# Substitutions in a nanobody against an ssDNA binding protein

A leucine on one helix of the target, an ssDNA binding protein, lay against two loops of the starting nanobody at once. Acidic and basic side chains flanked it, and a target loop ran alongside. Every structure and outcome described here was computed by structure prediction, and binding was never measured.

Target sequence: MPNQFLRNRIAVGGPGQLIGAIDVSTADANKMVFRAETCLFWGLGRSLVVERYDTWDEAISGHSRWYNNPARCVERILAYIAERDRTYEECDNVQ

Starting nanobody: EVQLVESGGGLVQAGGSLRLSCVASGITIRNEPLAWYRQPPGNERDWVATIYKGWIFTADSVKGRFTVSRDNAKNTLYLQMNSLEPEDTATYYCWDLRRRIWGQGTLVTVSS

Modelled complex:
Amino acid sequence: MPNQFLRNRIAVGGPGQLIGAIDVSTADANKMVFRAETCLFWGLGRSLVVERYDTWDEAISGHSRWYNNPARCVERILAYIAERDRTYEECDNVQ
Amino acid sequence: EVQLVESGGGLVQAGGSLRLSCVASGITIRNEPLAWYRQPPGNERDWVATIYKGWIFTADSVKGRFTVSRDNAKNTLYLQMNSLEPEDTATYYCWDLRRRIWGQGTLVTVSS
Repeated sequence: MPNQFLRNRIAVGGPGQLIGAIDVSTADANKMVFRAETCLFWGLGRSLVVERYDTWDEAISGHSRWYNNPARCVERILAYIAERDRTYEECDNVQ
Repeated sequence: EVQLVESGGGLVQAGGSLRLSCVASGITIRNEPLAWYRQPPGNERDWVATIYKGWIFTADSVKGRFTVSRDNAKNTLYLQMNSLEPEDTATYYCWDLRRRIWGQGTLVTVSS
């Protein structure tokens, strides 16, 4: 039986934008401690897990919340990117 | 301490234009993800636009009518609002995504 998953694409920018489109992907996970997770993808090697669920019914509802809220998706991605950029700058003097 | 102070709101007729300002202190806005939100009377805050460095993201409901920009020398974020409609009536807020800080808001009323 195929693993359960949901995937929808959000268009948020045009050509040359940092984030042009976001794939909202919610997939069954092979973990004992949670059933599923929603991940945002915005480019090659660009991903962020944003929510985990104990049941597939919760995952379906969660997927819809993320897919229907482009602002929240953009905010989570930008917060992640900005924090990484800040951390990189602070670590530039690491031995 | 980070502060965000909005200004430029007021009463404008439908079809008109208005420019809002958000003056930041305690941060240099060049590298901060900042956003505009609005809260129509009796409703939740709605996202309007976000800027990070040279990248701009705009809600479909205002795309083509509203333009976000910034002046790094003045440490100020702008929202240029054109072709205003009564449904644009709201208190407009500046938001620092990273620090999760709101400004006080500036009221825009669009009359028909």

That leucine was the target's Leu78. Numbering is sequential along each chain and follows no antibody scheme. Substitutions were always in the binder, and each mutant was built on, and compared with, the best design so far.

## The CDR1 periphery

The first mutant had valine in place of Ile29, which made no steady target contact. It was a better predicted binder and became the best design so far. Val29 made no steady contact either, but binder Trp55 gained packing on target Ile19 and Val74 and a hydrogen bond to the Ile19 backbone, while binder Phe57 left Ile19 and Leu78. Any effect was probably indirect.

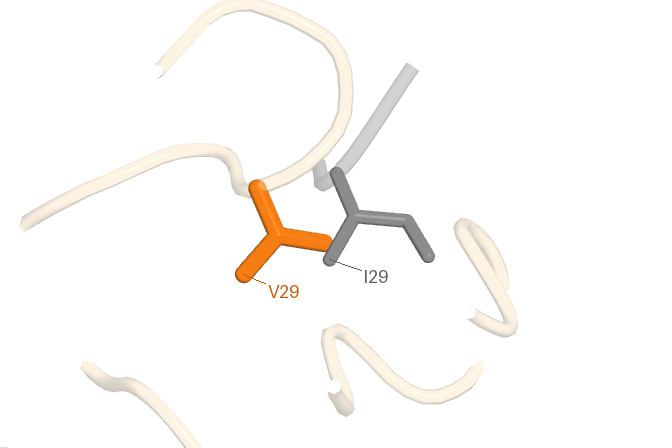
Valine in place of Ile29, with no target residue near enough to draw; close-ups show old side chains in gray, new ones in orange and target residues in blue. Here and below, any dashes link polar atoms that lie close in one sampled model; some don't hold up in repeat predictions, and the text doesn't count them.

## CDR2 and the target loop

Aspartate in place of Trp55 was combined with leucine in place of Ile56 and lysine in place of Arg100. Only the tryptophan had steady contacts, covering target Val12, Gln17, Leu18, Ile19, Val74 and Leu78. The modelled interaction got weaker. Asp55 touched just Gln17 and Leu18, hydrogen bonding to the latter's backbone; Leu56 grazed Gln17, and Lys100 stayed clear. Lost hydrophobic cover may have contributed.

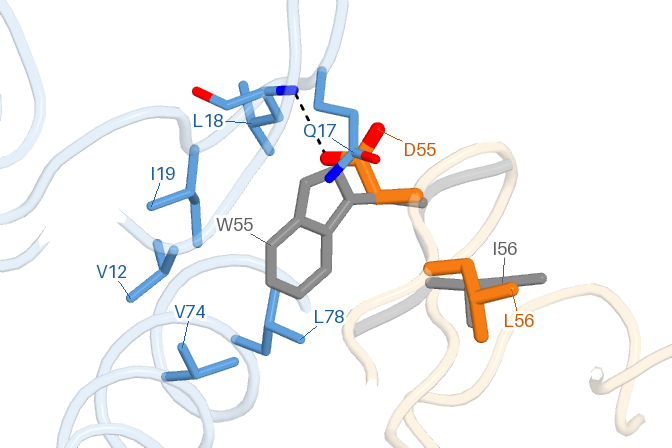
Aspartate in place of Trp55 and leucine in place of Ile56, near target Gln17, Leu18 and Ile19.

Aspartate in place of Trp55 was then tested alone, removing the same broadly packed ring. This mutant was a much poorer predicted binder. Asp55 again bonded to the Leu18 backbone, and binder Tyr52 lost its packing on Leu18. In this background, a small charged group apparently could not compensate for the ring, and the previous mutant's other substitutions seemed to have softened the loss.

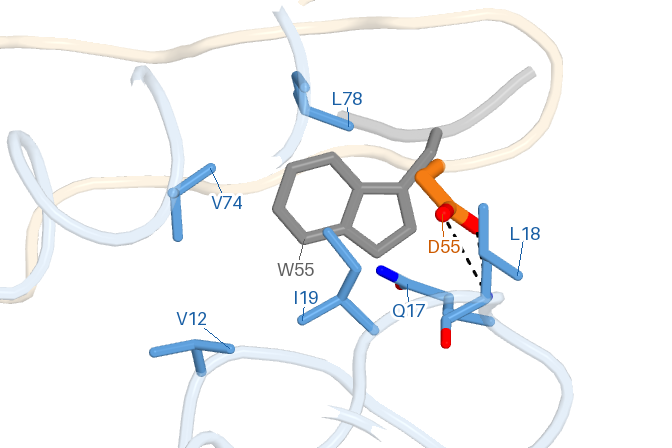
Aspartate in place of Trp55, with target Gln17, Leu18, Ile19, Val74 and Leu78.

## Packing along the target helix

Another mutant carried phenylalanine in place of Pro33, serine in place of Phe57 and phenylalanine in place of Leu97. Pro33 had rested on target Leu78 and Ala82, Phe57 on Val12, Pro70 and Val74, and Leu97 on Glu75 and Leu78. The modelled interface deteriorated sharply, and no reliable binding position emerged. Crowding at the helix or loss of the ring at 57 could have been responsible.

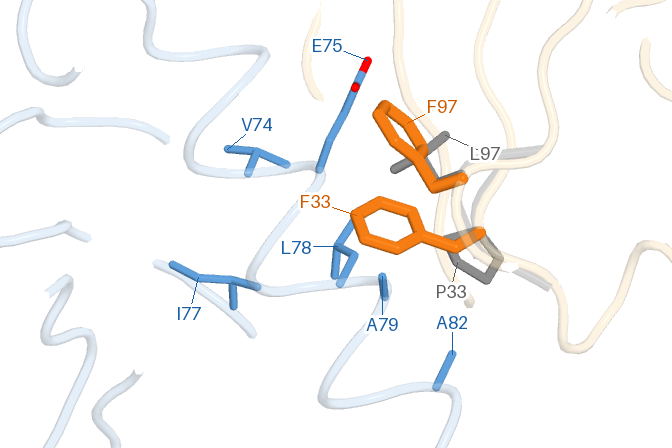
Phenylalanine in place of both Pro33 and Leu97, overlaid on the earlier pose beside target Glu75, Leu78 and Ala82.

Leucine in place of Ile56, a residue without steady target contact, was tested by itself and was predicted to be harmful. Leu56 packed on target Gln17 and the binder shifted, costing Trp55 its Gln17 contact and its hydrogen bond to Ile19. The differently branched side chain may have unsettled its bulky neighbour.

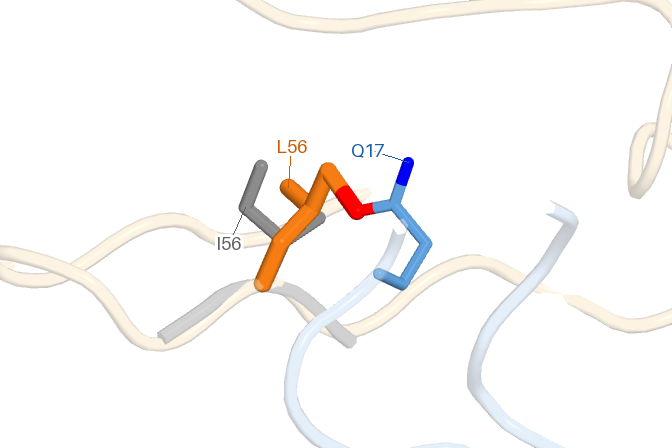
Leucine in place of Ile56 near target Gln17, with the old binder overlaid on the new pose.

Arginine in place of Asn31 and tyrosine in place of Thr58, both without steady contacts, accompanied isoleucine in place of Leu97, which had touched target Glu75 and Leu78. The result was a poorer predicted binder. Arg31 and Tyr58 did not engage, Ile97 kept only Glu75, and binder Trp55 lost Ile19 and Val74. Those losses may have mattered, but no single substitution could be blamed.

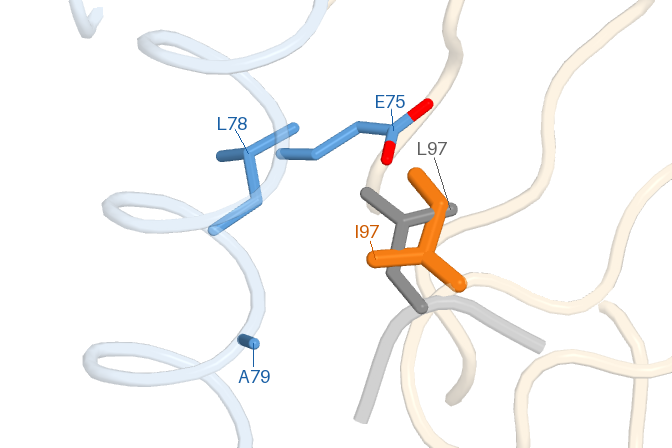
Isoleucine in place of Leu97, beside target Glu75, Leu78 and Ala79.

## The aromatic residues of CDR2

Tyrosine in place of Phe57 added a hydroxyl to the ring that lay on target Val12, Pro70 and Val74. The modelled interaction weakened. Tyr57 packed on Gln17, Ile19, Val74 and Leu78 and hydrogen bonded to the Ile19 backbone, while binder Trp55 lost its own bond there. The two rings probably competed for one site.

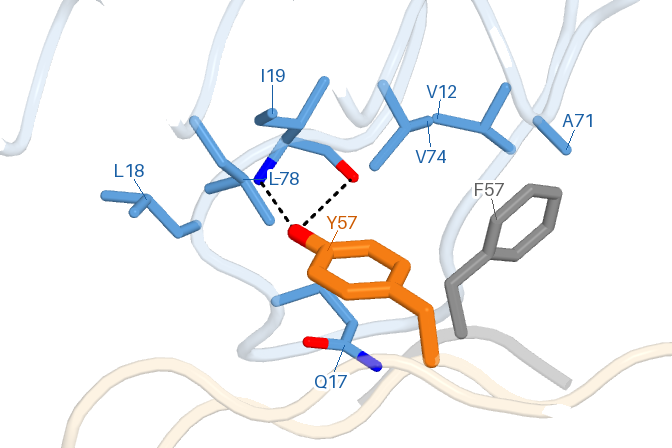
Tyrosine in place of Phe57, among target Gln17, Ile19, Val74 and Leu78.

Tryptophan in place of Phe57 came with tyrosine in place of Asn31 and leucine in place of Pro33. Phe57 had touched target Val12, Pro70 and Val74, Pro33 had touched Leu78 and Ala82, and Asn31 had no steady partner. The combination was predicted to be very harmful, leaving the binder's placement uncertain. The larger side chains may not have fitted.

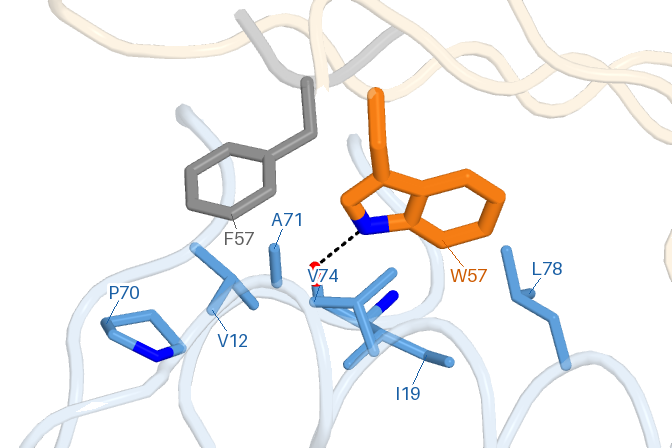
Tryptophan in place of Phe57, near target Val12, Ile19, Pro70 and Val74.

The next mutant had glycine in place of the noncontacting Asn31, leucine in place of Tyr52 and aspartate in place of Arg98. Tyr52 had packed on target Leu18, Leu78 and Ala82 and hydrogen bonded to Asp85; Arg98 had touched Ala82 and paired with Glu83, close to the like-charged Arg86. The modelled interaction became much weaker, with no dependable pose. Leucine lacks the hydroxyl for Asp85, and aspartate might have repelled Glu83.

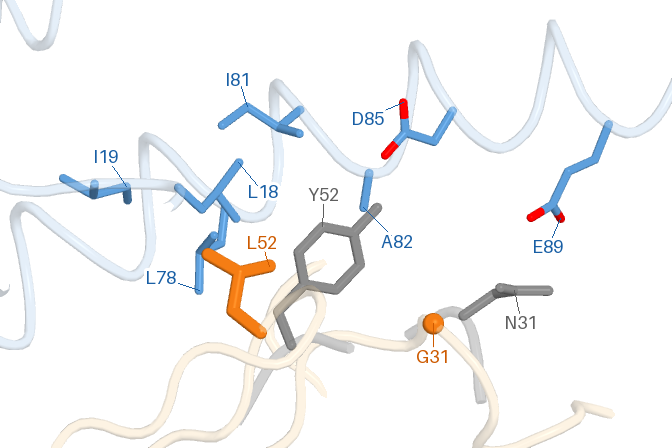
Leucine in place of Tyr52 and glycine in place of Asn31, overlaid on the earlier pose near target Leu18, Leu78, Ala82 and Asp85.

## CDR2 together with CDR3

Aspartate in place of Trp55, leucine in place of Ile56 and lysine in place of Arg100 returned, now with valine in place of Leu97. Trp55 had spanned the target loop, Val74 and Leu78, and Leu97 had touched Glu75 and Leu78; the others had no steady contacts. The modelled interface improved, and all four substitutions were carried forward.

Asp55 bonded to the target's Leu18 backbone, the Leu56 backbone bonded to Gln17, and Phe57 gained Ile19 and Leu78. Val97 touched only Glu75, and Lys100 nothing steadily. Valine alone distinguished this mutant from the second, so it made the difference in this background. Its smaller size may have let CDR2 settle, although its own contacts did not explain the gain.

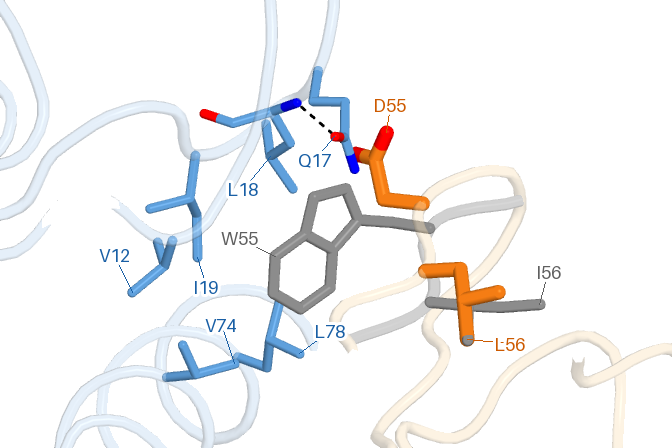
Aspartate in place of Trp55 and leucine in place of Ile56, with target Gln17, Leu18, Ile19 and Leu78.

Proline in place of Ala35, arginine in place of Lys53, isoleucine in place of Phe57 and tyrosine in place of Arg98 followed together. Ala35 had brushed target Glu75, Lys53 had paired with Asp85, Phe57 had lain between loop and helix, and Arg98 had touched Ala79 and paired with Glu83. This was a far poorer predicted binder that could not be placed with confidence. Backbone strain from proline and loss of the ring were both plausible causes.

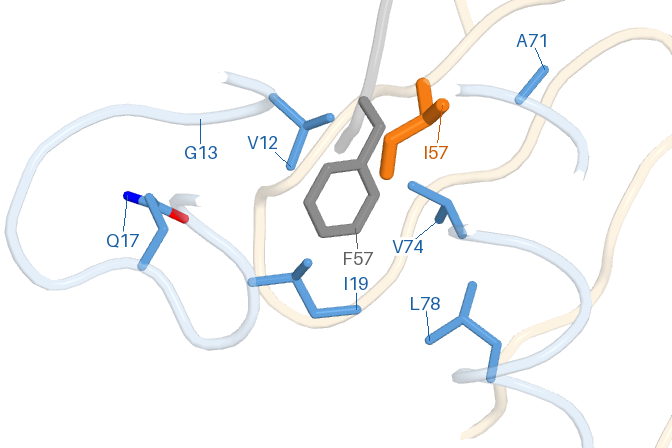
Isoleucine in place of Phe57, near target Val12, Gly13, Ile19, Val74 and Leu78.

## The groove between loop and helix

Tryptophan in place of Asp55 restored the original residue where aspartate had touched target Gln17 and bonded to the Leu18 backbone. The reversal was predicted to be harmful. Trp55 packed on Leu18, Ile19, Leu78 and Ile81 but made no backbone hydrogen bond. The preference at 55 thus appeared to depend on the surrounding binder residues.

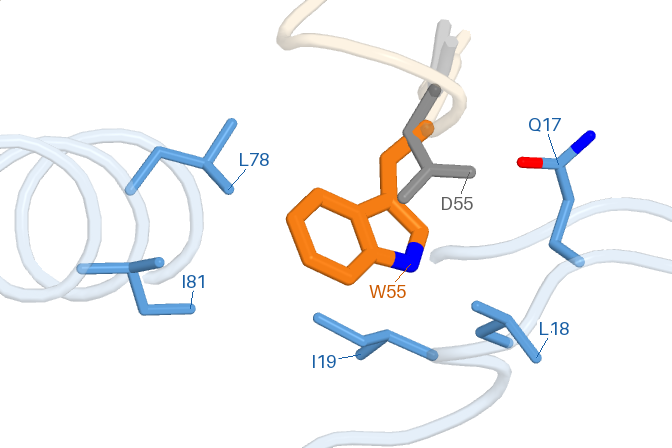
Tryptophan in place of Asp55, with target Gln17, Leu18, Ile19, Leu78 and Ile81.

Valine in place of Phe57 shortened a side chain that had reached target Val12, Gly13, Ile19, Val74 and Leu78. The modelled interface deteriorated. Val57 retained only Val12 and Val74, and new packing by binder Trp47, Thr50 and Tyr52 did not compensate. Valine was probably too short to span the groove.

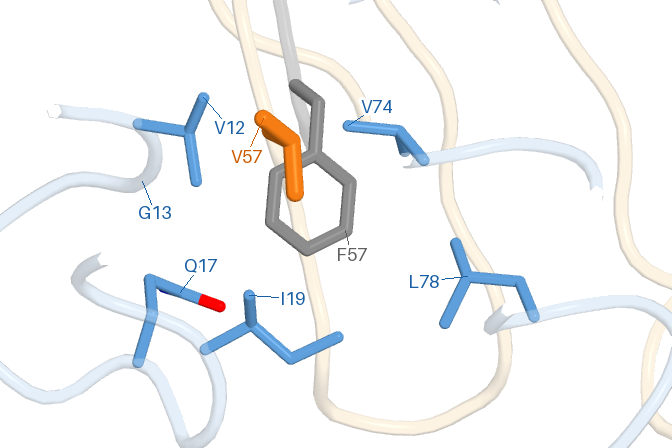
Valine in place of Phe57, among target Val12, Gly13, Ile19, Val74 and Leu78.

Lysine in place of Pro33, tryptophan in place of Phe57 and lysine in place of Arg98 altered the residues on target Leu78 and Ala82, in the groove, and opposite Glu83, respectively. Predicted binding was far weaker, and no convincing complex formed. A charge against the nonpolar helix face or an oversized ring could have accounted for this.

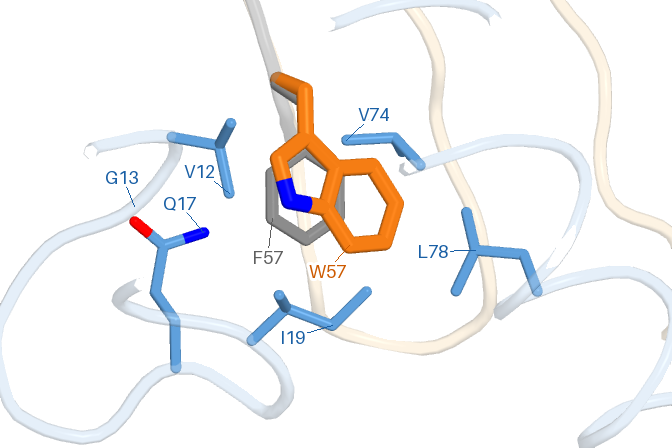
Tryptophan in place of Phe57, overlaid on the earlier pose near target Val12, Ile19, Val74 and Leu78.

Asparagine in place of Asp55 was joined by tyrosine in place of Phe57 and valine in place of Arg98. Asp55 had bonded to the target's Leu18 backbone, Phe57 had filled the groove, and Arg98 had paired with Glu83 while sitting near Arg86. The modelled interaction got stronger, and this became the best design so far.

Asn55 kept the backbone bond, and Tyr57 kept the groove packing while adding a hydrogen bond to the Ile19 backbone. Val98 touched Ala79, giving up both the salt bridge and the like-charge approach. Binder Glu32 now paired with target Arg86, and binder Thr50 bonded to Glu75. Tyrosine may have fitted because Trp55 no longer competed, though no substitution was isolated.

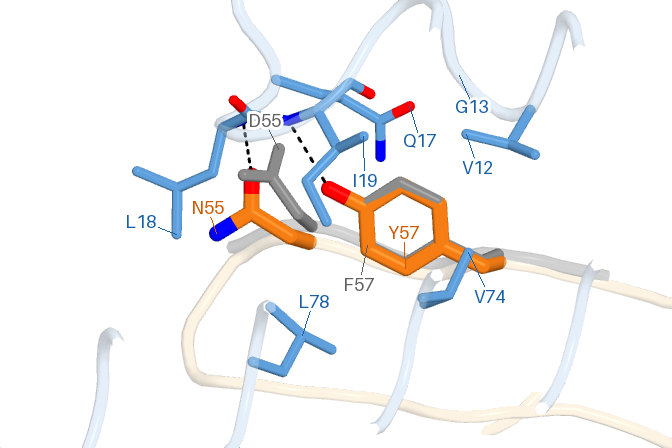
Tyrosine in place of Phe57 and asparagine in place of Asp55, with target Gln17, Leu18, Ile19, Val74 and Leu78.

## CDR2 from the loop to target Asp85

One mutant put valine in place of Tyr52, tryptophan in place of Lys53 and valine in place of Tyr57. The first two had bonded to target Asp85, and Tyr57 to the Ile19 backbone. The set was predicted to be strongly harmful and gave no trustworthy pose. Removing both rings and both partners of Asp85 probably left too little to anchor CDR2.

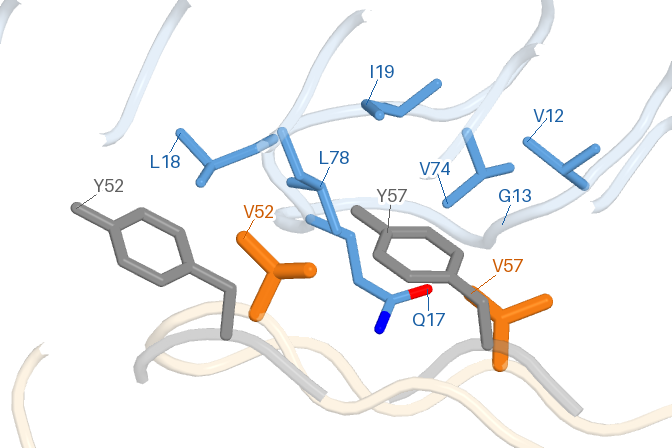
Valine in place of both Tyr57 and Tyr52, overlaid on the earlier pose near target Leu18, Ile19, Val74 and Leu78.

Arginine in place of Tyr52, phenylalanine in place of Asn55 and glutamine in place of Tyr57 changed the residues bonded to target Asp85, Leu18 and Ile19, respectively. The modelled interface deteriorated severely, and the binder's position was unresolved. Flexible polar chains were likely poor replacements for rings on Leu78, and phenylalanine offered no side-chain hydrogen bond.

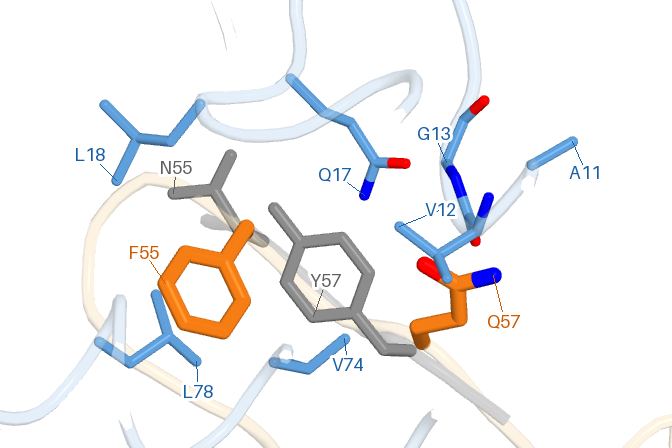
Glutamine in place of Tyr57 and phenylalanine in place of Asn55, overlaid on the earlier pose near target Gln17, Leu18, Val74 and Leu78.

Histidine in place of Tyr52 and leucine in place of Tyr57 were combined with isoleucine in place of both Val97 and Arg99. The tyrosines had shared target Leu78, Val97 had touched Glu75, and Arg99 had sat near Arg86. This mutant was a much poorer predicted binder, without a credible pose. Any relief of charge repulsion was perhaps outweighed by losing the tyrosines.

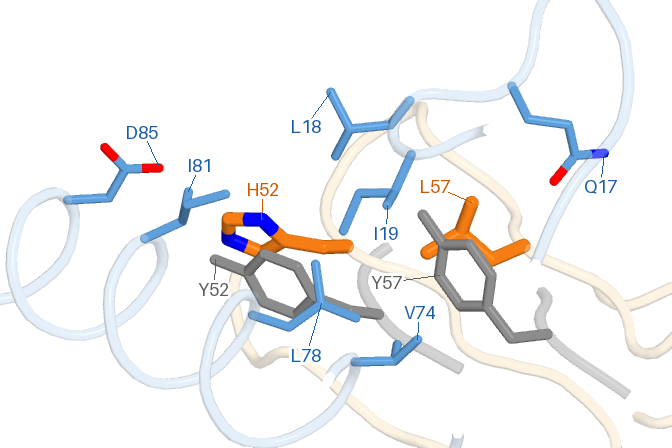
Leucine in place of Tyr57 and histidine in place of Tyr52, near target Leu18, Ile19, Leu78 and Asp85.

## What the predictions favored at this site

The best design overall carried Val29, Asn55, Leu56, Tyr57, Val97, Val98 and Lys100. It was a far better predicted binder than the starting nanobody, with a confidently modelled interface.

Final nanobody: EVQLVESGGGLVQAGGSLRLSCVASGITVRNEPLAWYRQPPGNERDWVATIYKGNLYTADSVKGRFTVSRDNAKNTLYLQMNSLEPEDTATYYCWDVVRKIWGQGTLVTVSS

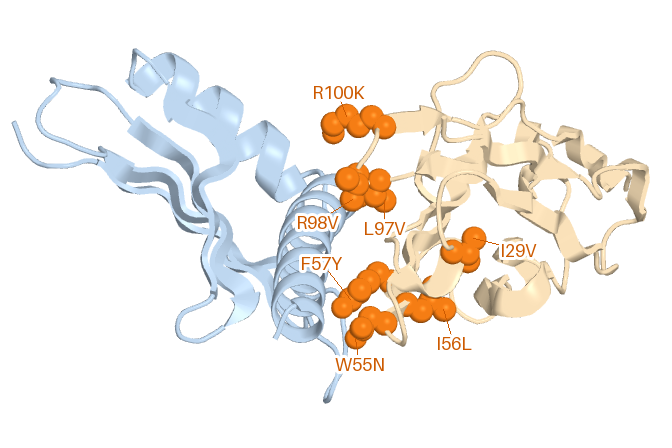
The final complex, with the target in pale blue, the binder in pale orange and side chains differing from the start as orange spheres.

The predictions favored nonpolar cover for target Leu78, supplied by binder Pro33, Tyr52 and Tyr57. The groove needed a phenylalanine or tyrosine ring at 57, with tyrosine succeeding only beside a small polar residue at 55. That pair, with Leu56, hydrogen bonded along target Gln17 to Ile19. Valine suited position 97 once paired with this remodelled CDR2.

The target's charges were met by polar partners: Glu75 by binder Tyr37, Thr50 and Trp95, Asp85 by Tyr52 and Lys53, and Arg86 by Glu32. A salt bridge to Glu83 was dispensable.

The predictions argued against a short side chain at 57 and against tyrosine there beside Trp55. Every mutant that replaced Pro33, Tyr52 or Lys53, or put tryptophan at 57, lost a reliable pose, so these changes appeared best avoided, although none was tested alone.